# Recognition of a cardiac myosin-binding protein C domain by an antibody Fv

The target was an Ig-like C2-type domain of human cardiac myosin-binding protein C: PVLITRPLEDQLVMVGQRVEFECEVSEEGAQVKWLKDGVELTREETFKYRFKKDGQRHHLIINEAMLEDAGHYALCTSGGQALAELIVQEK

The starting binder was an antibody Fv: VH: EVQLVESGAEVKKPGSSVKVSCKASGGSFRKSAFSWVRQAPGQGLEWMGRIIIIYGLTRYAQKFQGRVTITADESTSTAYMELSSLRSEDTAVYYCARNGEGELYTPSAYWGQGTTVTVSS VL: QSALTQPASVSGSLGQSVTISCTGTSSDLEYLDYLSWYQQHPGKAPNLMIYDDKRASGVSNRFSGSKSGNTASLTISGLQAEDEADYYCSSLTRNNVWVFGGGTKLTVL

Folding the sequences together gives this model.
């Protein structure tokens, strides 16, 4: 199983700021799922999010956060789950 | 097939404003971002700003902040760029461009034919 | 000057390869996010050739891109006369503003 070796961290940003969630897993090239509020981020969601994989590190990027982006984000692997909250505030 | 058709060439006096239109056909206007890029004679490409249609969200290059306004009209699938307080150095070809498929931050895959704006007294 | 530095010109002979570099000169461009390359022939609009390491639809496999850190490269192999054009790199800064490099004129000898 692929394990989480460095978890996601909660983030607080203002509207319009960039958000980057980073998580490290035990194996390179691992297949993972990203979720928001328990729902997998699918192809219909991809025009807002950028997903990056760099060896064992996995990133979810929101370039310009909006109030609707607030919530709980998770990265899921075969061996675990990392969870963090995004809070977005008005300027 | 995405196509972008810009409004015609303009000759303007210093101190005035110009508003260039970019009518889009094909693809999803609402789920796209439109950028404006200019090119002065013999010079390189210069990004001015963009609008993400679905959010009405604009961002401008610092150089143009305060002088450029980018808008869109979903009912006509048209993006607009207005540049005020024109000077001779604003003489350039103004391109509209639309992002590619996928993310809203993909590079500009579709380009208009360019609109020549000449600023002279 | 642009925050993305390109050589002003490069040249190569028919059938050979050339490489055009693009380097970020500020902290906003440390990773060259959304790095792209455009080709522009005189009097025409720019044409997207490369997005990250992938060719845009319809672009010949003679064009390839790479990047490492704050530097990116466009390589054109098997040079043809039609490759003579201006080439621009572009990237999205951390402040969500796009920047173009100053451009490189490619001359095919």
């Amino acid at each position: 199983p692929v394990l989480i070796t460095r978890p996601l961290e909660d983030q607080l940003v203002m509207v319009g700021q960039r958000v980057e969630f980073e998580c490290e897993v035990s194996e390179e090239g691992a297949q993972v799922k990203w979720l928001k509020d328990g729902v997998e981020l699918t192809r219909e969601e991809t025009f807002k999010y950028r997903f990056k994989k760099d060896g064992q590190r996995h990133h979810l990027i929101i370039n310009e956060a909006m109030l609707e982006d607030a919530g709980h984000y998770a990265l899921c692997t075969s061996g675990g789950q990392a969870l963090a909250e995004l809070i977005v505030q008005e300027k | 097939e995405v196509q972008l058709v810009e409004s015609g060439a303009e000759v303007k006096k210093p101190g005035s404003s110009v508003k260039v239109s970019c009518k889009a056909s094909g693809g999803s206007f609402r789920k796209s971002a439109f950028s404006w890029v200019r090119q002065a004679p013999g010079q390189g490409l210069e990004w001015m700003g963009r609008i993400i249609i679905i959010y009405g969200l604009t961002r401008y290059a610092q150089k143009f902040q305060g002088r450029v306004t980018i808008t869109a009209d979903e009912s006509t699938s048209t993006a607009y760029m207005e540049l005020s307080s024109l000077r001779s150095e604003d003489t350039a070809v103004y391109y509209c461009a639309r992002n590619g498929e996928g993310e809203l931050y993909t590079p500009s895959a579709y380009w208009g034919q360019g609109t020549t704006v000449t600023v002279s007294s | 000057q642009s925050a993305l530095t390109q050589p002003a010109s490069v040249s190569g002979s028919l059938g050979q390869s050339v490489t055009i570099s693009c380097t970020g000169t500020s902290s906003d461009l440390e990773y060259l996010d959304y790095l792209s390359w455009y080709q522009q022939h005189p009097g025409k609009a720019p044409n997207l050739m490369i997005y990250d390491d992938k060719r845009a639809s319809g672009v010949s496999n003679r064009f390839s891109g790479s990047k490492s850190g704050n530097t990116a490269s466009l390589t054109i192999s098997g040079l043809q006369a039609e490759d003579e054009a201006d080439y621009y790199c572009s990237s999205l800064t951390r402040n969500n503003v796009w920047v173009f490099g100053g451009g490189t004129k490619l001359t095919v000898l």

The site centred on two stretches of the target, Glu44 to Arg50 and Asn63 to Glu68, together with Gly16 and Arg18. In the starting complex, target Glu64 formed salt bridges with heavy Arg50 and heavy Arg59, while heavy Tyr105 and light Asn96 lay against both it and target Asn63. Heavy Leu104 met target Phe47. Light Asp33 paired with target Arg18, and light Asp52 with target Arg50.

All structures and binding outcomes here were computed, and none was tested by experiment. Each variant was compared with the parent sequence, meaning the best design up to that point. Numbering is sequential along each chain and follows no antibody scheme.

## Heavy Y55E

Heavy Y55E was predicted to make the binder less potent than the parent sequence. The tyrosine, in CDR-H2, had rested against target Lys48 and Met66, whereas the glutamate variant could not be placed reliably. A broad ring probably suited these long side chains better than a carboxylate, despite the lysine's positive charge.

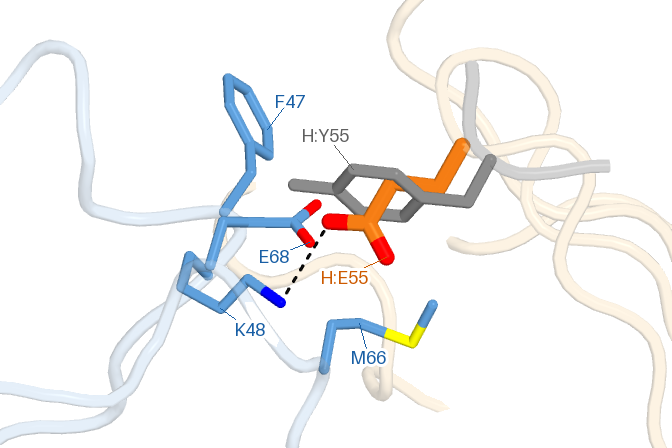
Heavy Y55E, with the old side chain in gray, the new one in orange, and target Phe47, Lys48, Met66 and Glu68 in blue. Dashes in these pictures mark polar contacts in a single prediction; the text goes by what most predictions agree on, which may be fewer bonds.

## Light R94Y

The light R94Y variant was modelled to bind about as tightly as the parent sequence, which was retained. In CDR-L3, the arginine had stood near the similarly charged target Arg18. Tyrosine lay against that residue instead, and contacts appeared between heavy Leu57 and target Met66 and between light Tyr34 and target Asn63. Removing the apparent repulsion brought no clear benefit.

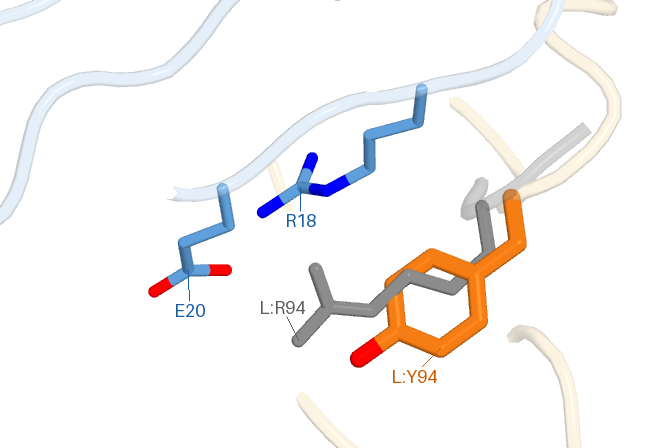
Light R94Y beside target Arg18 and Glu20.

## Heavy L104D + light R94K

For heavy L104D + light R94K, the computed verdict was detrimental. Heavy Leu104, in CDR-H3, had held target Phe47 through packing and a hydrogen bond between backbones, and light Arg94 had been near target Arg18. The variant had no dependable pose. Placing a charge beside a phenyl ring was a plausible cost, although the two edits were not separated.

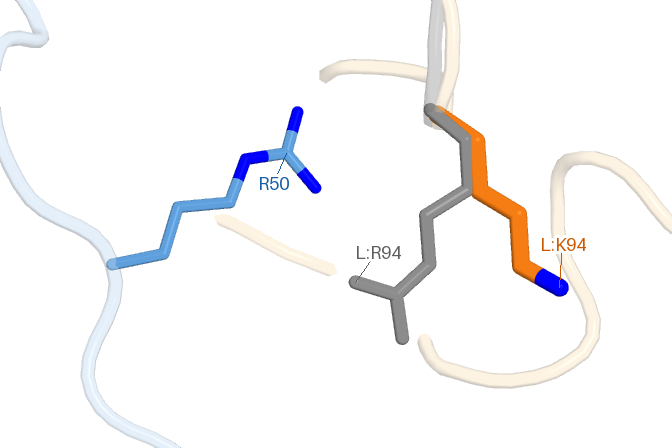
Light R94K with target Arg50, the old binder superimposed on the new pose.

## Light Y34G

Light Y34G left predicted potency about equal to that of the parent sequence and was not kept. The CDR-L1 tyrosine had leaned on target Arg50 and hydrogen-bonded to target Asn63, while glycine made no lasting contact. Heavy Leu104 also lost its backbone hydrogen bond, and heavy Arg59 approached the like charge of target Lys91. Two gains may have compensated: heavy Lys31 reached target Phe47, and the heavy Gly102 backbone hydrogen-bonded to target Thr46.

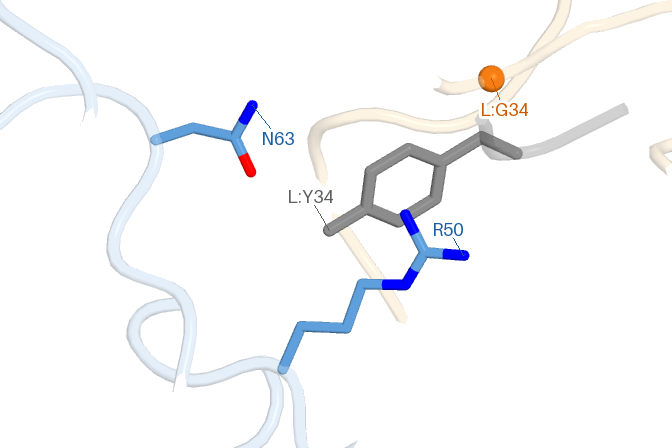
Light Y34G beside target Arg50 and Asn63.

## Heavy L57T + heavy E103S

The heavy L57T + heavy E103S variant was expected to bind much like the parent sequence, which stayed in place. Heavy Leu57 in CDR-H2 had packed against target Glu64, and heavy Glu103 in CDR-H3 against target Arg50. The smaller threonine only grazed target Glu64, and the serine brushed target Thr46, Phe47 and Tyr49. Possibly offsetting this, light Asp33 formed a salt bridge with target Arg50, heavy Lys31 met target Phe47, and light Tyr34 settled against target Asn63.

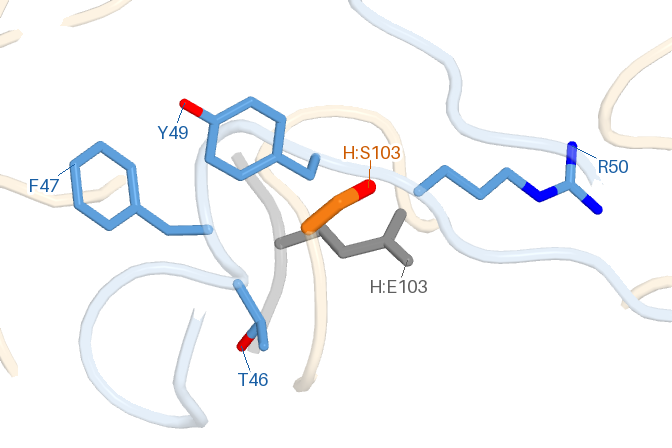
Heavy E103S with target Thr46, Phe47, Tyr49 and Arg50.

## Heavy L104S

The prediction for heavy L104S was unfavorable relative to the parent sequence. The leucine's contacts with target Phe47 gave way to an uncertain binding arrangement. Because serine could in principle make the same backbone hydrogen bond, the result suggested that the nonpolar side chain itself mattered.

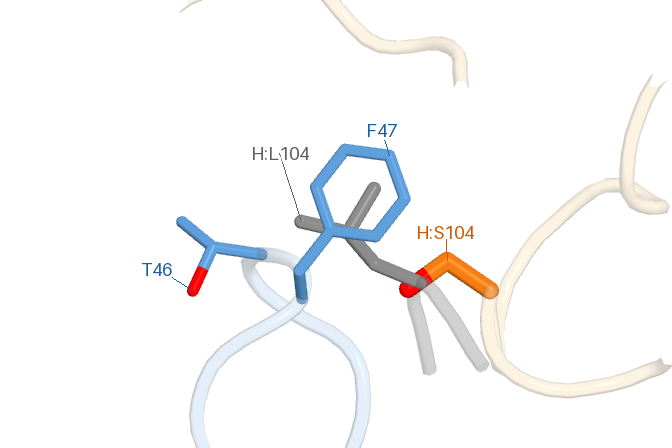
Heavy L104S beside target Thr46 and Phe47.

## Light L92E

Light L92E was predicted to render the binder far less potent than the parent sequence. This CDR-L3 leucine had only skimmed target Asn63, and the variant found no reliable placement. So slight a contact did not explain so large a loss, though a charge here may have disturbed the antibody's own packing.

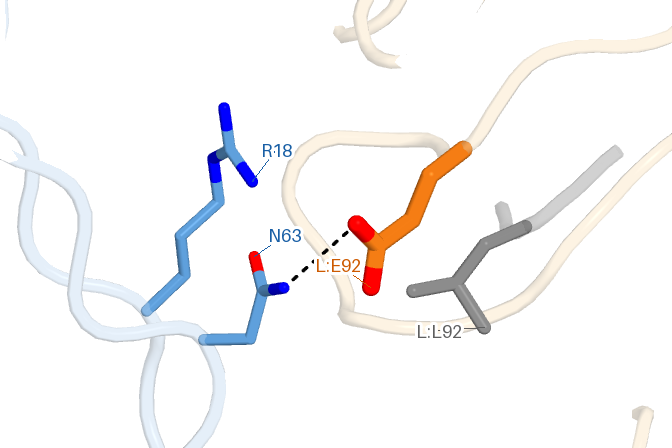
Light L92E with target Arg18 and Asn63.

## Light R94S

The light R94S variant and the parent sequence bound about equally in the model, and the edit was set aside. Serine removed the positive charge near target Arg18 and made no persistent contact, while heavy Arg59 added packing against target Glu64. As with tyrosine, the identity of light residue 94 seemed to matter little.

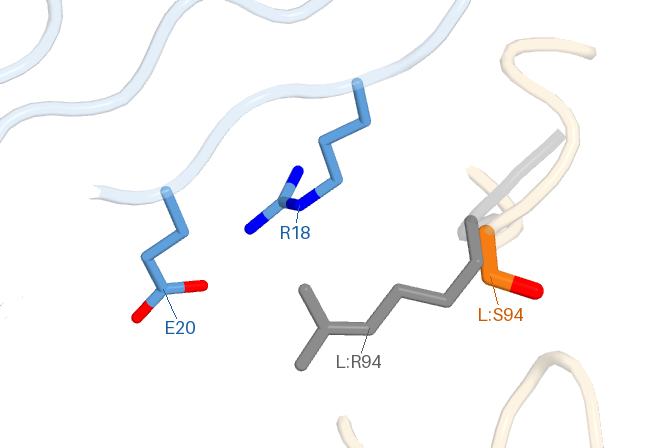
Light R94S beside target Arg18 and Glu20.

## Heavy G102Y

Heavy G102Y was computed to be detrimental compared with the parent sequence. The glycine had made only glancing contact with target Phe47, and with tyrosine the complex was poorly defined. CDR-H3 may have needed glycine's small size or backbone freedom at this point.

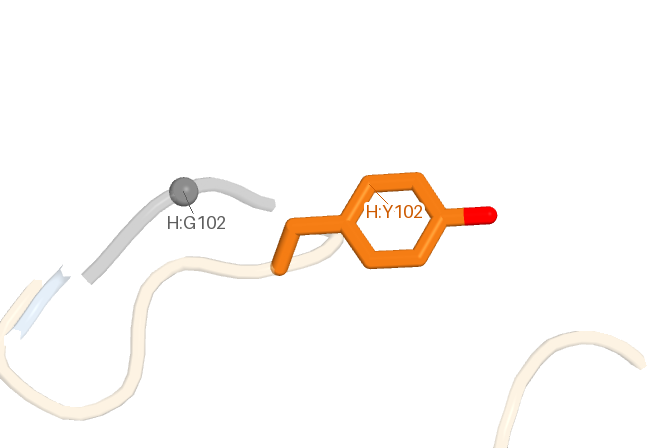
Heavy G102Y, the old binder superimposed on the new pose, with no target residue near enough to draw.

## Heavy E103L + light Y34G

Heavy E103L + light Y34G probably lowered predicted potency relative to the parent sequence. Both original residues had flanked target Arg50, the tyrosine also bonding to target Asn63, and no trustworthy pose emerged without them. Since light Y34G alone had been neutral, suspicion fell on the leucine or on the combination.

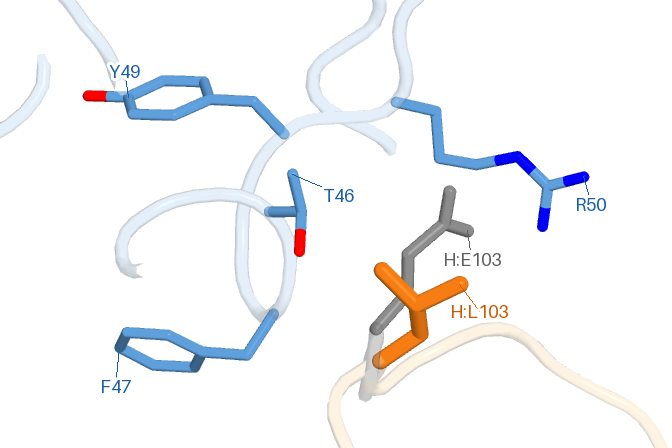
Heavy E103L with target Thr46, Phe47, Tyr49 and Arg50.

## Heavy E103Q

The heavy E103Q variant was modelled to bind slightly tighter and became the parent sequence. Glutamate had lain against target Arg50, whereas glutamine hydrogen-bonded to the backbone of target Thr46 and rested on target Phe47. Its neutral amide, able to donate a hydrogen bond, may have suited that surface better. Heavy Leu104 also reached target Lys48, light Asp33 gained a salt bridge with target Arg50, and light Asn96 added a hydrogen bond to target Asn63.

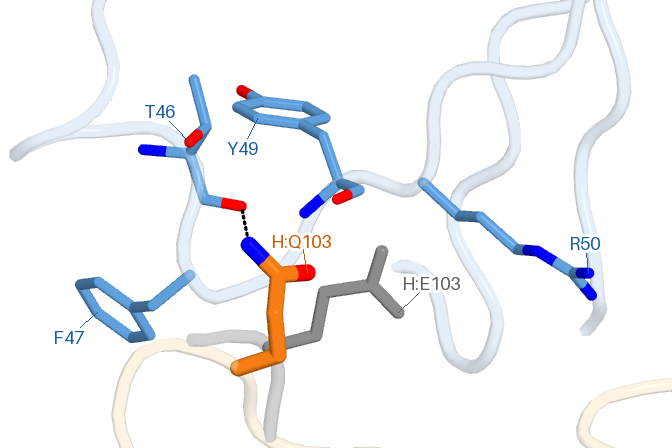
Heavy E103Q with target Thr46, Phe47, Tyr49 and Arg50.

## Heavy Q103H + light Y34I

For heavy Q103H + light Y34I, the computed verdict was strongly beneficial, and both edits entered the parent sequence. Histidine gave up the bond to target Thr46 but spanned target Phe47 and Arg50, as a flat ring is well shaped to do. Isoleucine kept the tyrosine's contact with target Arg50 without its hydrogen bond to target Asn63. Light Asp52 lost its salt bridge to target Arg50. Better packing may have outweighed these polar losses, but neither edit could be credited alone.

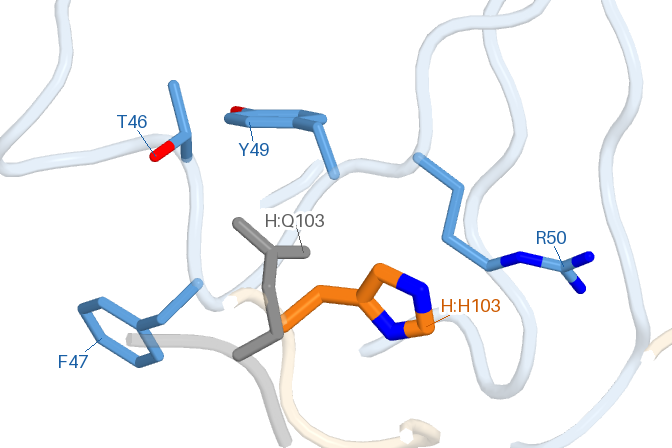
Heavy Q103H with target Thr46, Phe47, Tyr49 and Arg50.

## Heavy H103E + light I34Q

Heavy H103E + light I34Q was expected to leave the binder less potent than the new parent sequence. Close packing dwindled to marginal contact, for glutamate with target Phe47 and for glutamine with target Arg50. Heavy Arg59 also lost its packing against target Glu64. A new salt bridge between light Arg94 and target Glu20 apparently failed to make up for the looser fit.

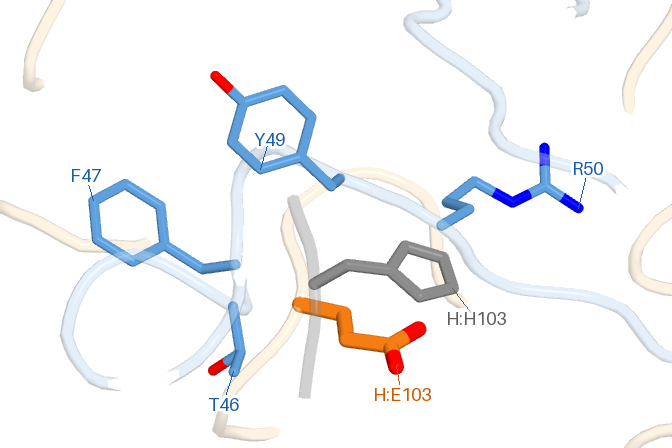
Heavy H103E with target Thr46, Phe47, Tyr49 and Arg50.

## Heavy K31R

The heavy K31R variant roughly matched the parent sequence in predicted affinity and was not adopted. In CDR-H1, arginine preserved the lysine's contact with target Phe47 and added packing and a salt bridge with target Glu45. Light Arg94 also came against target Arg18. The new ion pair may have done little more than repay the cost of displacing water.

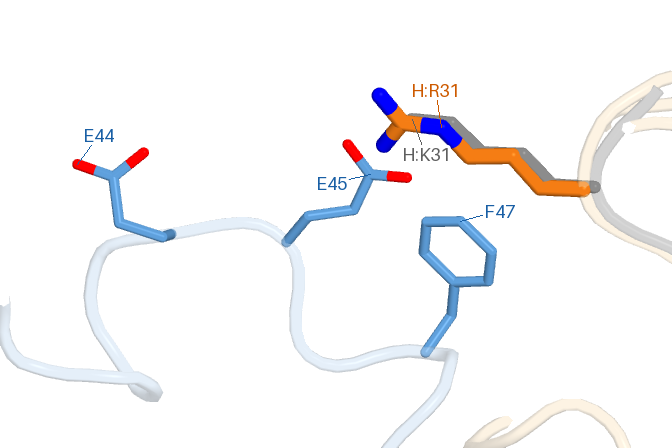
Heavy K31R beside target Glu44, Glu45 and Phe47.

## Heavy I53P

Heavy I53P was computed to be beneficial and was carried into the parent sequence. Neither isoleucine nor proline at this CDR-H2 position touched the target consistently, but nearby heavy Tyr55 gained contact with target Phe47. Proline restricts the backbone and may have held the loop in a shape that presented the tyrosine better.

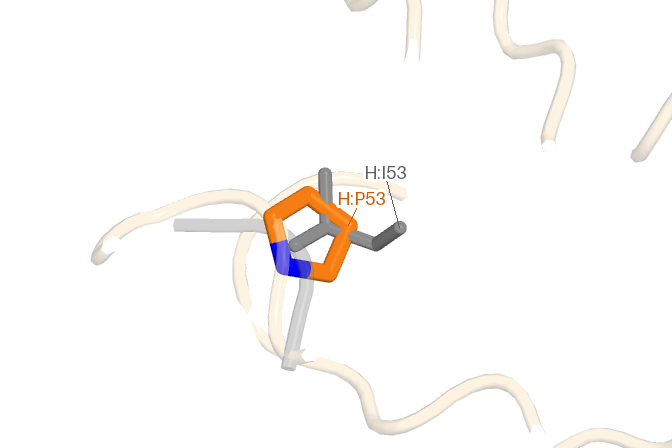
Heavy I53P, with no target residue near enough to draw.

## Heavy K31F

Heavy K31F was predicted to reduce potency relative to the parent sequence. Phenylalanine lay against target Phe47, as lysine had, but heavy Ile54 and heavy Tyr55 both lost their hold on that ring. The rigid aromatic group may have crowded them out, at a cost that a new contact between heavy Tyr105 and target Arg50 did not cover.

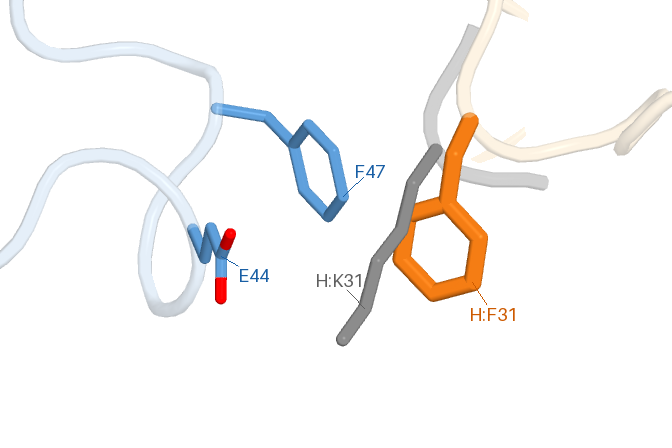
Heavy K31F beside target Glu44 and Phe47.

## Heavy L104H

The heavy L104H variant was modelled to bind far more weakly than the parent sequence. Leucine had packed against target Phe47 and Lys48 and bonded to the former's backbone, whereas histidine met target Met66 in a shifted pose. Heavy Lys31, Ile54 and Tyr55 all left target Phe47. Heavy Tyr55 now touched target Val15, and heavy Leu57 touched target Val15 and Gly16. As with serine and aspartate, a more polar residue seemed unable to anchor this part of the interface.

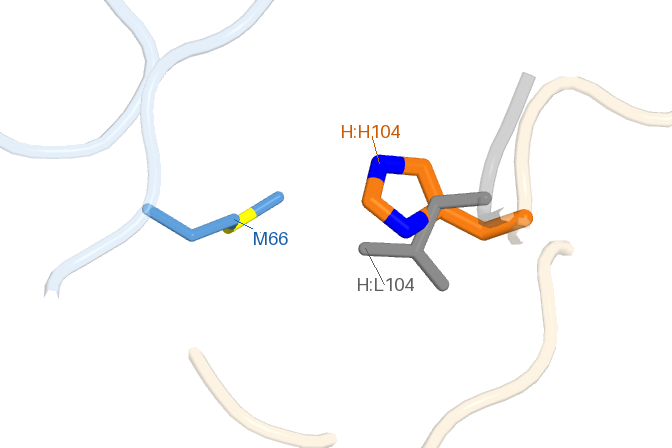
Heavy L104H with target Met66, the old binder superimposed on the new pose.

## Heavy I53P + heavy E103H + light Y34I

The best design overall carried these three changes from the start: VH: EVQLVESGAEVKKPGSSVKVSCKASGGSFRKSAFSWVRQAPGQGLEWMGRIIPIYGLTRYAQKFQGRVTITADESTSTAYMELSSLRSEDTAVYYCARNGEGHLYTPSAYWGQGTTVTVSS VL: QSALTQPASVSGSLGQSVTISCTGTSSDLEYLDILSWYQQHPGKAPNLMIYDDKRASGVSNRFSGSKSGNTASLTISGLQAEDEADYYCSSLTRNNVWVFGGGTKLTVL

It was predicted to bind far better than the starting Fv, with moderate confidence in the modelled interface.

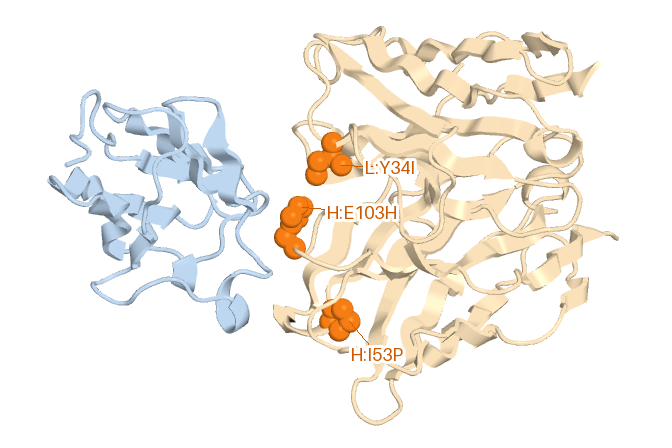
The whole final complex, with the target in pale blue, the binder in pale orange, and the side chains that differ from the start as orange spheres.

## What the target asked of a binder

The predictions favored close packing around target Phe47. Leucine at heavy 104 appeared to be the anchor, supported by a flexible lysine or arginine at heavy 31, isoleucine at heavy 54 and tyrosine at heavy 55, with proline at heavy 53 helping indirectly. Around target Arg50, they favored histidine at heavy 103 together with isoleucine at light 34.

The best model also retained a polar network, whose members were never edited. Heavy Arg50 and Arg59 paired with target Glu64, heavy Tyr105 and light Asn96 hydrogen-bonded to target Glu64 and Asn63 respectively, and light Asp33 bridged target Arg18 and Arg50.

The predictions argued against polar replacements at heavy 104, glutamate at heavy 55 or light 92, tyrosine at heavy 102 and phenylalanine at heavy 31. Removing a like charge at light 94 or adding a salt bridge at heavy 31 made little difference. The predicted gains came with a closer fit around target Phe47 and Arg50.